Engineer: The target is a zinc ribbon domain-containing protein from Bacillota, possibly just one domain of it.

Target sequence: MGPERCLLCGEPIPEGTQVCPVCMEKYTKGELDAQVAQELRDIADILSITANTDGNIKRSMEALLRIADRLSRRQGK

Starting nanobody, numbered sequentially along the chain: QVQLQESGGGLVQAGGSLRLSCAASGRTSGLRNMAWFRQTPGKEREFVAAITWSVGFTLYADSVKGRLTISRGNAKNTVSLQMNVLKPDDTAVYYCAAREGGGINKPWYWGQGTQVTVSS

Computed backbone of the complex, before any changes:
């Protein structure tokens, strides 16, 4: 049998899962921050293509990177 | 090793349309961005359009806005370029490009290119 109880709170859960929906939501806030940080870095990467010739693009790119870095630090990364 | 294969180029009259496609294969797990560039003889490659895979954010060169549209294909690491209202100035070799995530210093991987010729 796979895990029958949530690893974080001990509530009963379906076979084949490790974390209940409530704890998954709480736990994935950190995962969501990492995902958002990566998405922001992906956007900044393509803004870099024209940033040298467009100051507004450059400012936006830099702002997205700063936000992504802050989110990464909250994850301890 | 990343391989990029373009398709869909050809000859079209001004005002016409073409659709280019590109697929990346090989070690594609790190690729996060795909783009189209174009080049005429004697000039540097010119940016045309780019897209991120994660959210579908797009960026276009001013010269092509409103006429060309980049979109994600059906499979990951596949992109299309819909080209409408084509002009003779759009004649070029179109290159598919892909880049790993992690900053502006990452090099592009390049396809071999597909010729687009727009006759007046």
């Amino acid at each position: 049998m796979g895990p029958e109880r949530c690893l974080l709170c001990g509530e009963p859960i379906p076979e084949g899962t490790q974390v209940c929906p409530v704890c998954m939501e709480k736990y994935t806030k950190g995962e969501l921050d990492a995902q958002v940080a990566q998405e922001l870095r992906d956007i900044a990467d393509i803004l870099s293509i024209t940033a040298n010739t467009d100051g507004n693009i450059k400012r936006s790119m830099e702002a997205l990177l700063r936000i992504a870095d802050r989110l990464s630090r909250r994850q301890g990364k | 090793q990343v391989q990029l294969q373009e398709s869909g180029g050809g000859l079209v009259q001004a005002g016409g349309s073409l659709r280019l496609s590109c697929a990346a294969s090989g070690r594609t797990s790190g690729l996060r961005n795909m783009a189209w560039f174009r080049q005429t003889p004697g000039k540097e490659r010119e940016f045309v359009a780019a897209i991120t895979w994660s959210v579908g954010f797009t960026l276009y060169a001013d010269s092509v806005k409103g006429r060309l549209t980049i979109s994600r294909g059906n499979a990951k690491n596949t992109v299309s370029l819909q080209m409408n209202v084509l002009k003779p100035d759009d004649t070029a070799v179109y290159y598919c490009a892909a880049r790993e995530g992690g900053g502006i210093n990452k090099p592009w991987y390049w396809g071999q290119g597909t010729q687009v010729t727009v006759s007046s």

Analyst: Every structure and binding outcome here is a prediction, with no measured affinity behind it.

Engineer: Take the starting nanobody as the working design. What does P107A, in its CDR3, do?

Analyst: Predicted binding stays about the same. Neither proline nor alanine makes steady contact with the target, and the loop apparently manages without proline's rigid ring. The working design keeps P107.

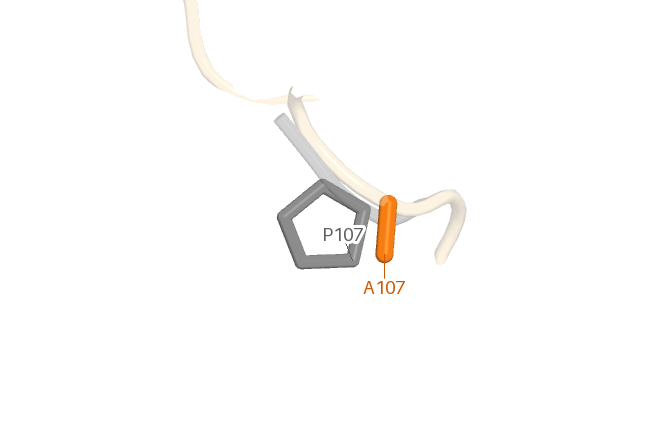
P107A, with no target residue near enough to draw; close-ups show old side chains in gray, new ones in orange and target residues in blue. In every panel, a dashed line is a polar contact in that particular model; a bond that most other predictions lack is treated as absent in the text.

Engineer: What about A50W, in CDR2?

Analyst: That design is predicted to bind far more weakly. The binder's A50 rests its methyl group against I46, in a helical stretch of the target. With tryptophan there is no reliable bound structure to inspect, but a plausible inference is that the large indole ring does not fit. A50 stays.

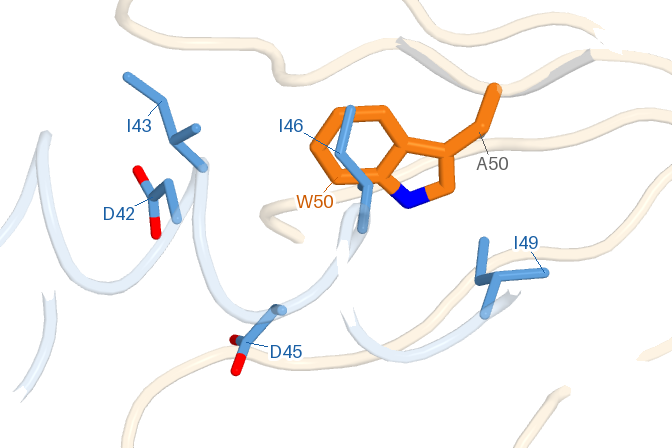
A50W overlaid on the working design's pose, with target D42, I43, D45, I46 and I49.

Engineer: And A50M at the same position?

Analyst: It comes out far behind in the prediction, again with no dependable placement on the target. Methionine is flexible and hydrophobic, which would ordinarily suit a neighbour like target I46. It is still much longer than alanine, so space looks like the limit. We keep alanine.

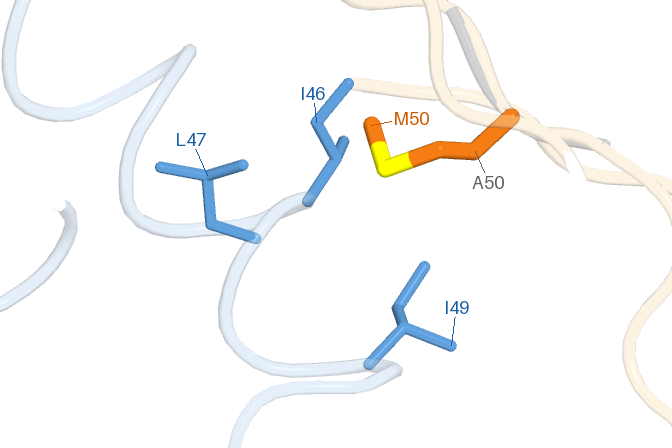
A50M overlaid on the working design's pose, beside target I46, L47 and I49.

Engineer: How does I51L, the next residue in CDR2, fare?

Analyst: The prediction is essentially level. Both isomers only graze target I46. Elsewhere, the backbone hydrogen bond to target D45 passes from binder G102 to I104, while binder S54 loses its hydrogen bond to target D42 and binder V55 leaves target I43. Those contacts seem able to shift at little net cost. The change is not kept.

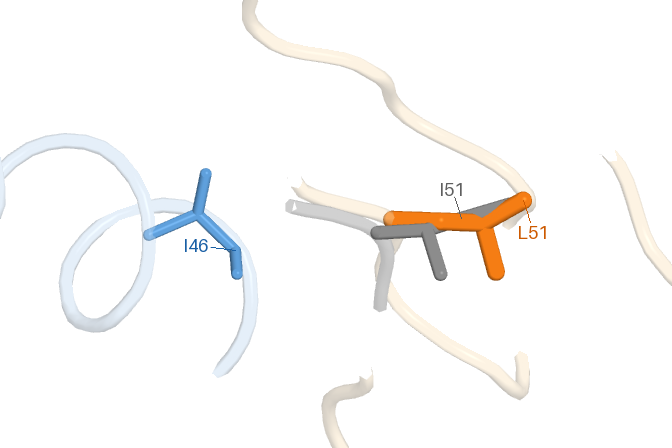
I51L next to target I46.

Engineer: What happens with T58L in CDR2, together with G101T and G102Y in CDR3?

Analyst: Expected binding hardly moves. Binder position 58 has no steady contact either way, and T101 gives up glycine's faint touch on target D45. Y102 trades a backbone hydrogen bond to D45 for packing against target D45 and L65.

Binder N33 gains hydrogen bonds to target D45 and the backbone of D42, and binder R99 forms a salt bridge with D45. However, the S54 hydrogen bond goes, as does binder I104's contact with target S48. Gains and losses may cancel, and the working design is unchanged.

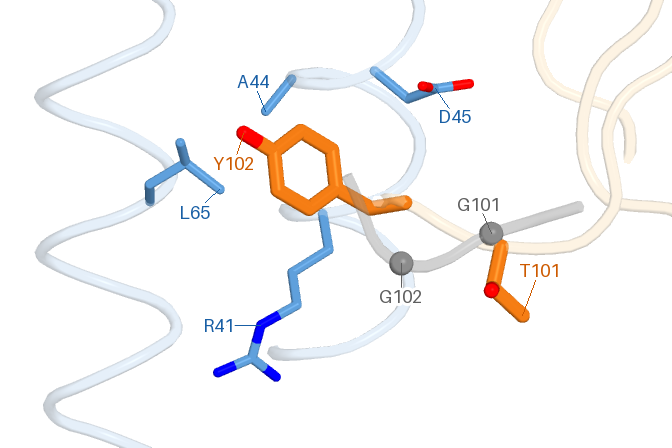
G102Y and G101T, with target R41, A44, D45 and L65.

Engineer: What does R99S in CDR3 do?

Analyst: It makes no real difference to predicted binding. The binder's arginine hydrogen-bonds to the backbone of target D45, whereas the short serine makes no steady contact. Binder S54 and V55 also let go of target D42 and I43, respectively. Arginine therefore looks dispensable in this design, though with no gain from replacing it, it stays.

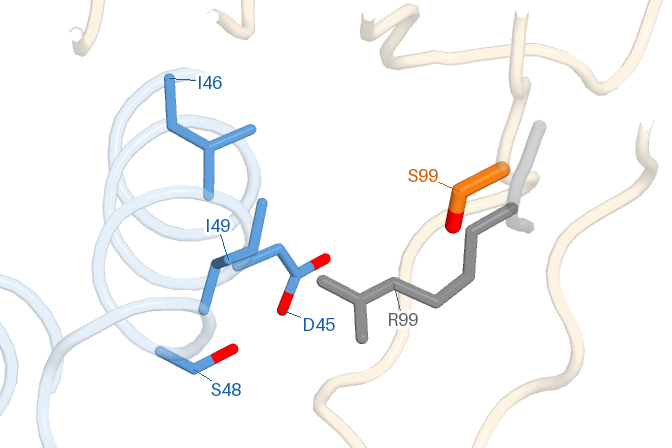
R99S near target D45, I46, S48 and I49.

Engineer: Back in CDR2, how about A50L?

Analyst: This is expected to be a much weaker binder, and no trustworthy complex emerges. Leucine, methionine and tryptophan differ in shape, but all are larger than alanine. The simplest inference is that target I46 sits too close to binder position 50 to allow that bulk. Alanine remains.

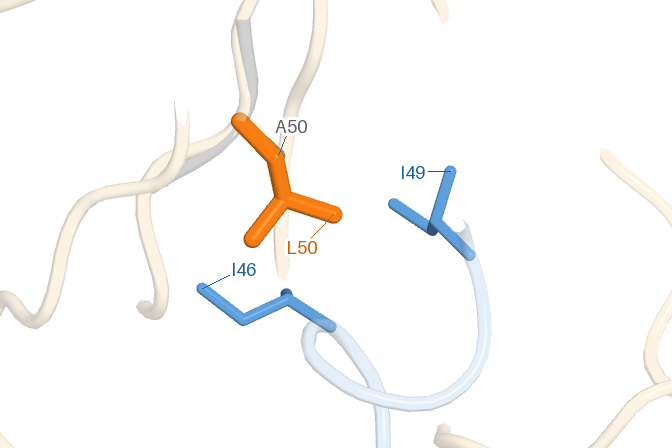
A50L overlaid on the working design's pose, with target I46 and I49.

Engineer: Suppose we combine R32W in CDR1 with S54G and L59V in CDR2.

Analyst: The combination comes out behind in the prediction. Binder R32 lies against target Q38 and D42 and forms a salt bridge with D42; neutral tryptophan keeps none of that. G54 lacks the hydroxyl that bonded to D42. Binder L59 covers target I46, L47 and T50, while the shorter valine reaches only I46.

Binder V55 also loses target E39 and I43. Binder N33 and R99 gain polar contacts with target D45, and G102's backbone bond moves from D45 to D42, apparently without compensating. Lost charge pairing and thinner hydrophobic cover could both matter, but the changes cannot be separated. None is kept.

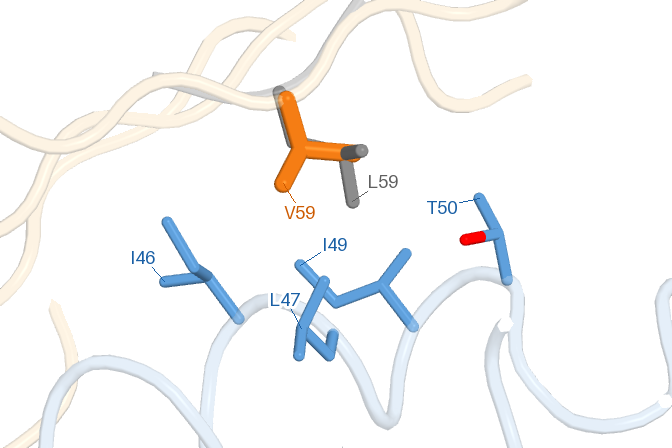
L59V facing target I46, L47, I49 and T50.

Engineer: And F57R in CDR2, with G101I and W108F in CDR3?

Analyst: Predicted binding is far weaker, with no reliable bound arrangement. In the working design, F57 lies across target I43, I46 and L47, a hydrophobic patch poorly suited to arginine's charge. Binder W108 covers target I49, and phenylalanine offers a smaller ring. Binder G101 only brushes target D45, though isoleucine could restrict the loop. F57R is a chemically plausible cause, but it is not isolated. All three are dropped.

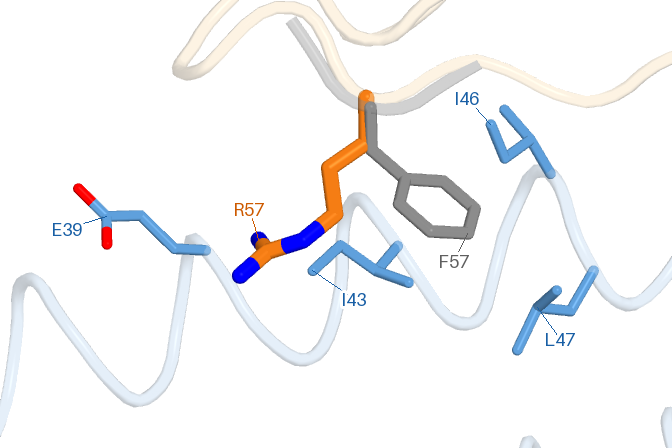
F57R overlaid on the working design's pose, with target E39, I43, I46 and L47.

Engineer: What about E100D, G103Y and K106L, all in CDR3?

Analyst: This design is predicted to bind more tightly. The changed residues themselves do little at the interface: positions 100 and 103 only skim target D45 before and after, and 106 has no steady contact. Around them, binder N33 gains hydrogen bonds to target D45 and the D42 backbone, and binder R99 gains a salt bridge with D45. Binder S54 and G102 lose their hydrogen bonds, and I104 leaves target S48.

The loop may settle into a more favorable shape. Still, the same polar gains appear in the design containing G102Y with no predicted benefit, so they are not a full explanation. No single change gets the credit, and all three enter the working design.

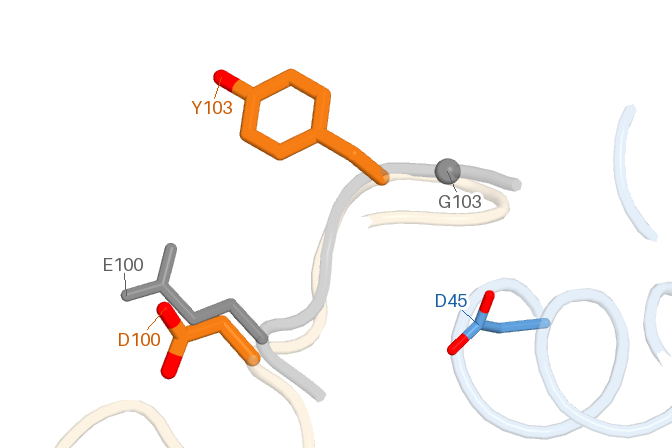
G103Y and E100D near target D45.

Engineer: On that background, what do N33F in CDR1 and R99W and G101N in CDR3 do?

Analyst: They put the design far behind in the prediction, leaving no credible bound structure. Besides its hydrogen bonds, binder N33 sits against target I46. Binder R99 now pairs with target D45 and hydrogen-bonds to that residue's backbone and to target S48. G101 only grazes target Q38 and D42.

Aromatic rings at 33 and 99 cannot reproduce that polar network and may crowd the helix. Since R99S is tolerated in the starting design, losing arginine need not be the cause by itself. The working design stands.

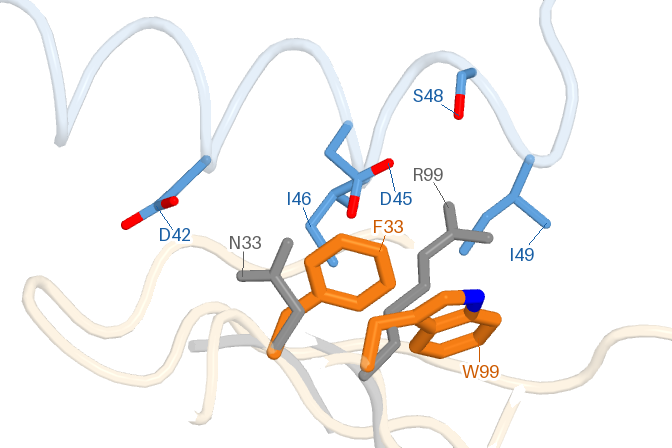
N33F and R99W overlaid on the working design's pose, with target D42, D45, I46, S48 and I49.

Engineer: How does W53L in CDR2 compare?

Analyst: It is expected to be a stronger binder. Neither tryptophan nor leucine holds a steady contact with the target, so the contacts do not explain the gain. A smaller residue might help the loop position its neighbours, but that is conjecture. L53 joins the working design.

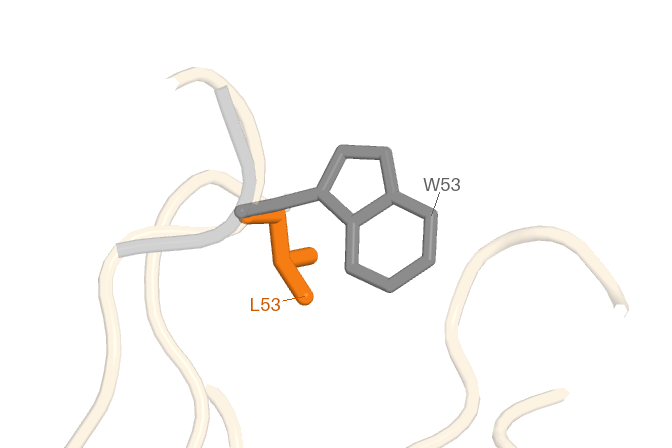
W53L, with no target residue close enough to be drawn.

Engineer: And I51F, in the same loop?

Analyst: The prediction has it binding more weakly. Like isoleucine, phenylalanine makes only glancing contact with target I46, so the contacts give no clear reason. This position usually points into a nanobody's own core, where the similarly sized leucine might fit while a ring disturbs CDR2. I51 stays.

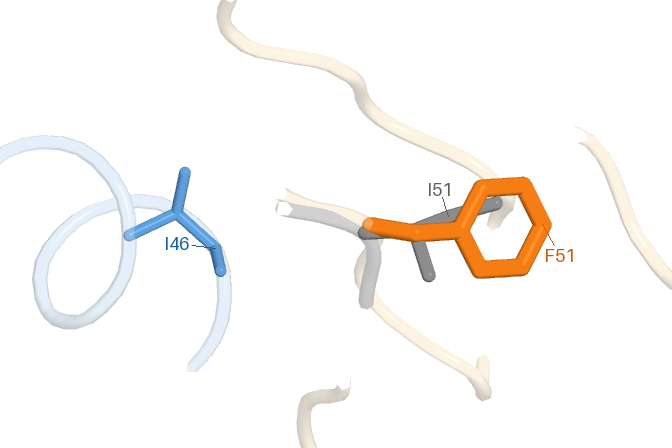
I51F beside target I46.

Engineer: What does T52I in CDR2 do?

Analyst: That design is predicted to bind much more weakly and cannot be placed on the target with confidence. Binder T52 nestles against target D42, I43 and I46, where an acidic group meets hydrophobic surface. Threonine offers both a hydroxyl and a methyl. Isoleucine removes the polar group and adds bulk, either of which could spoil the fit. Threonine is retained.

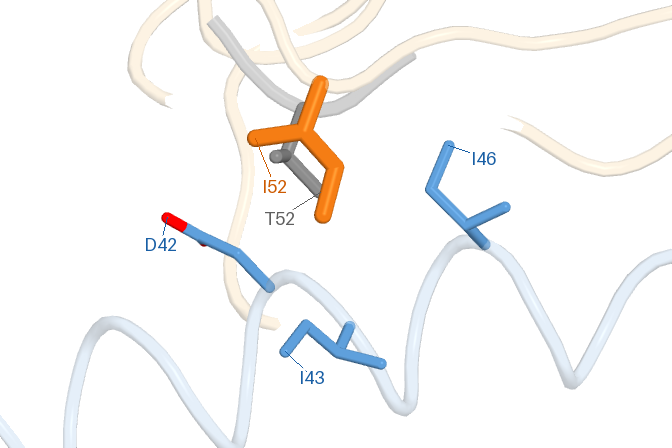
T52I overlaid on the working design's pose, among target D42, I43 and I46.

Engineer: What about F57W in CDR2, with N105Y and L106K in CDR3?

Analyst: Together they make an expected weaker binder. W57 covers the same target residues as phenylalanine: I43, I46 and L47. Y105 loses the backbone hydrogen bond that binder N105 makes to target D45, and restoring K106 removes leucine's light touch on D45.

Binder framework residue F37 gains contact with target I49, and binder I104 slips from target A44 to S48. A displaced CDR3 could explain the decline, although the larger ring at 57 cannot be excluded. None is carried forward.

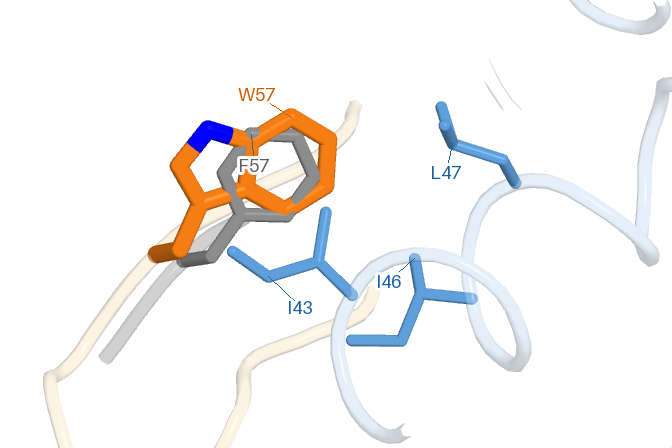
F57W against target I43, I46 and L47.

Engineer: How does Y103F in CDR3 fare?

Analyst: The two designs are about even in the prediction. Either ring has only marginal contact with target D45, which suggests the tyrosine hydroxyl contributes little. The working design keeps Y103.

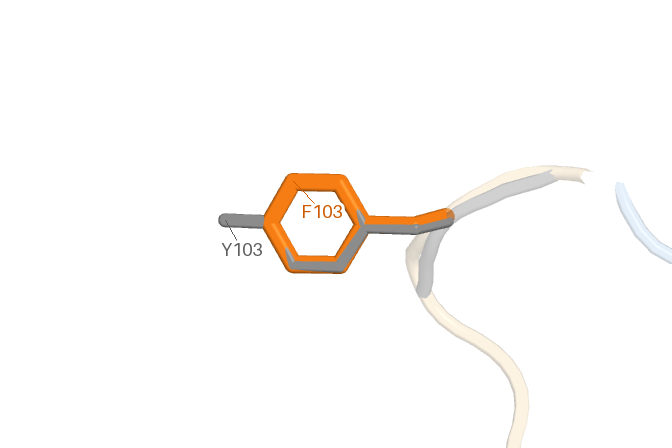
Y103F, with no target residue within drawing range.

Engineer: And T52I in CDR2 combined with R99P and Y103F in CDR3?

Analyst: That comes out far behind in the prediction, without a dependable complex. T52I alone already causes a large predicted loss at the contact with target D42, I43 and I46, while Y103F alone is neutral. Proline would remove binder R99's bonds to target D45 and S48 and constrain the loop, but any added cost is hidden. We keep none of them.

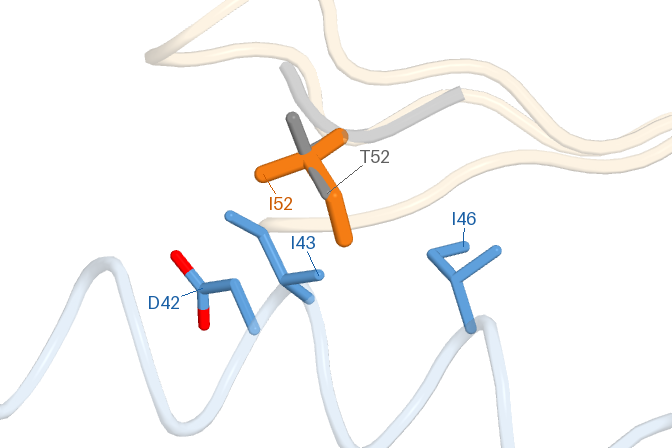
T52I from the combined design, overlaid on the working design's pose with target D42, I43 and I46.

Engineer: What does G102S in CDR3 do?

Analyst: Predicted binding is practically unchanged. Serine hydrogen-bonds to target Q38, which glycine only brushes. Binder N33 gains packing against target D42, binder L59 loses target L47, and binder I104 swaps target A44 and L65 for S48 and M61. The new hydrogen bond may merely replace bonds to water or be offset by those shifts. G102 stays.

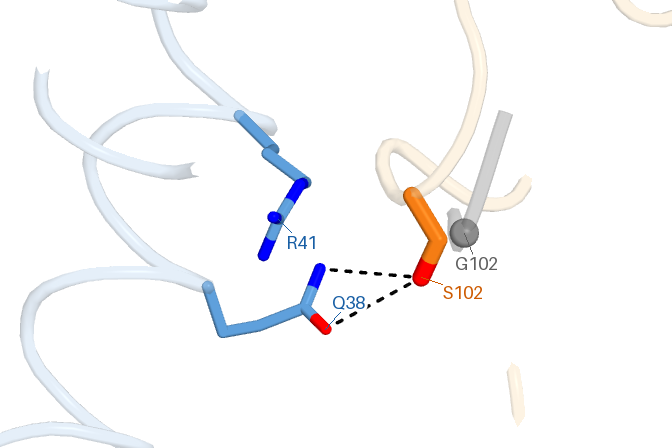
G102S with target Q38 and R41.

Engineer: Which design is best overall?

Analyst: The one carrying W53L, E100D, G103Y and K106L. It is predicted to bind far more tightly than the start, with a confidently modelled interface.

Its sequence is: QVQLQESGGGLVQAGGSLRLSCAASGRTSGLRNMAWFRQTPGKEREFVAAITLSVGFTLYADSVKGRLTISRGNAKNTVSLQMNVLKPDDTAVYYCAARDGGYINLPWYWGQGTQVTVSS

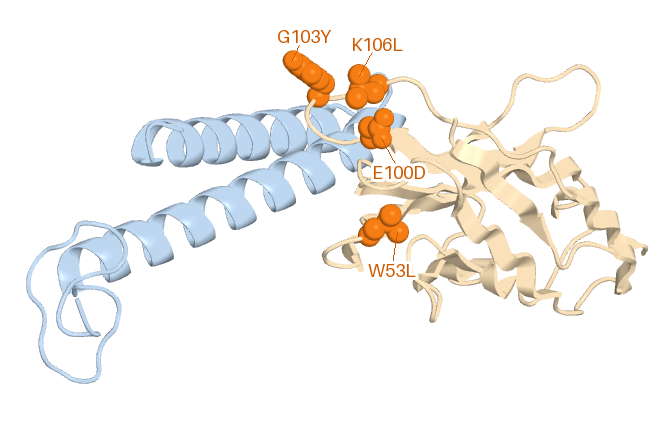
The whole final complex, with the target pale blue, the binder pale orange and side chains that differ from the start as orange spheres.

Engineer: What does this target want from a binder?

Analyst: The predictions favor close hydrophobic cover of its helical face. Binder A50 meets target I46, F57 spans I43, I46 and L47, and L59 lies on I46 and L47. Binder F47 and W108 cover target I49, with F47 also reaching T50, while binder I104 rests on target A44, D45 and L65.

The neighbouring acids are matched by charged and polar partners. Binder R32 pairs with target D42, and binder N33, R99 and the N105 backbone engage target D45, although R99 is replaceable in the starting design.

The predictions also favor leucine over tryptophan at binder position 53, and D100, Y103 and L106 as a set, though these residues make little direct contact. They most clearly disfavor larger side chains at binder position 50 and isoleucine in place of T52, and also count against phenylalanine at 51. On less direct evidence, from combined changes, they favor avoiding charge at 57, a shorter side chain at 59, and aromatic rings at 32, 33, 99 and 105.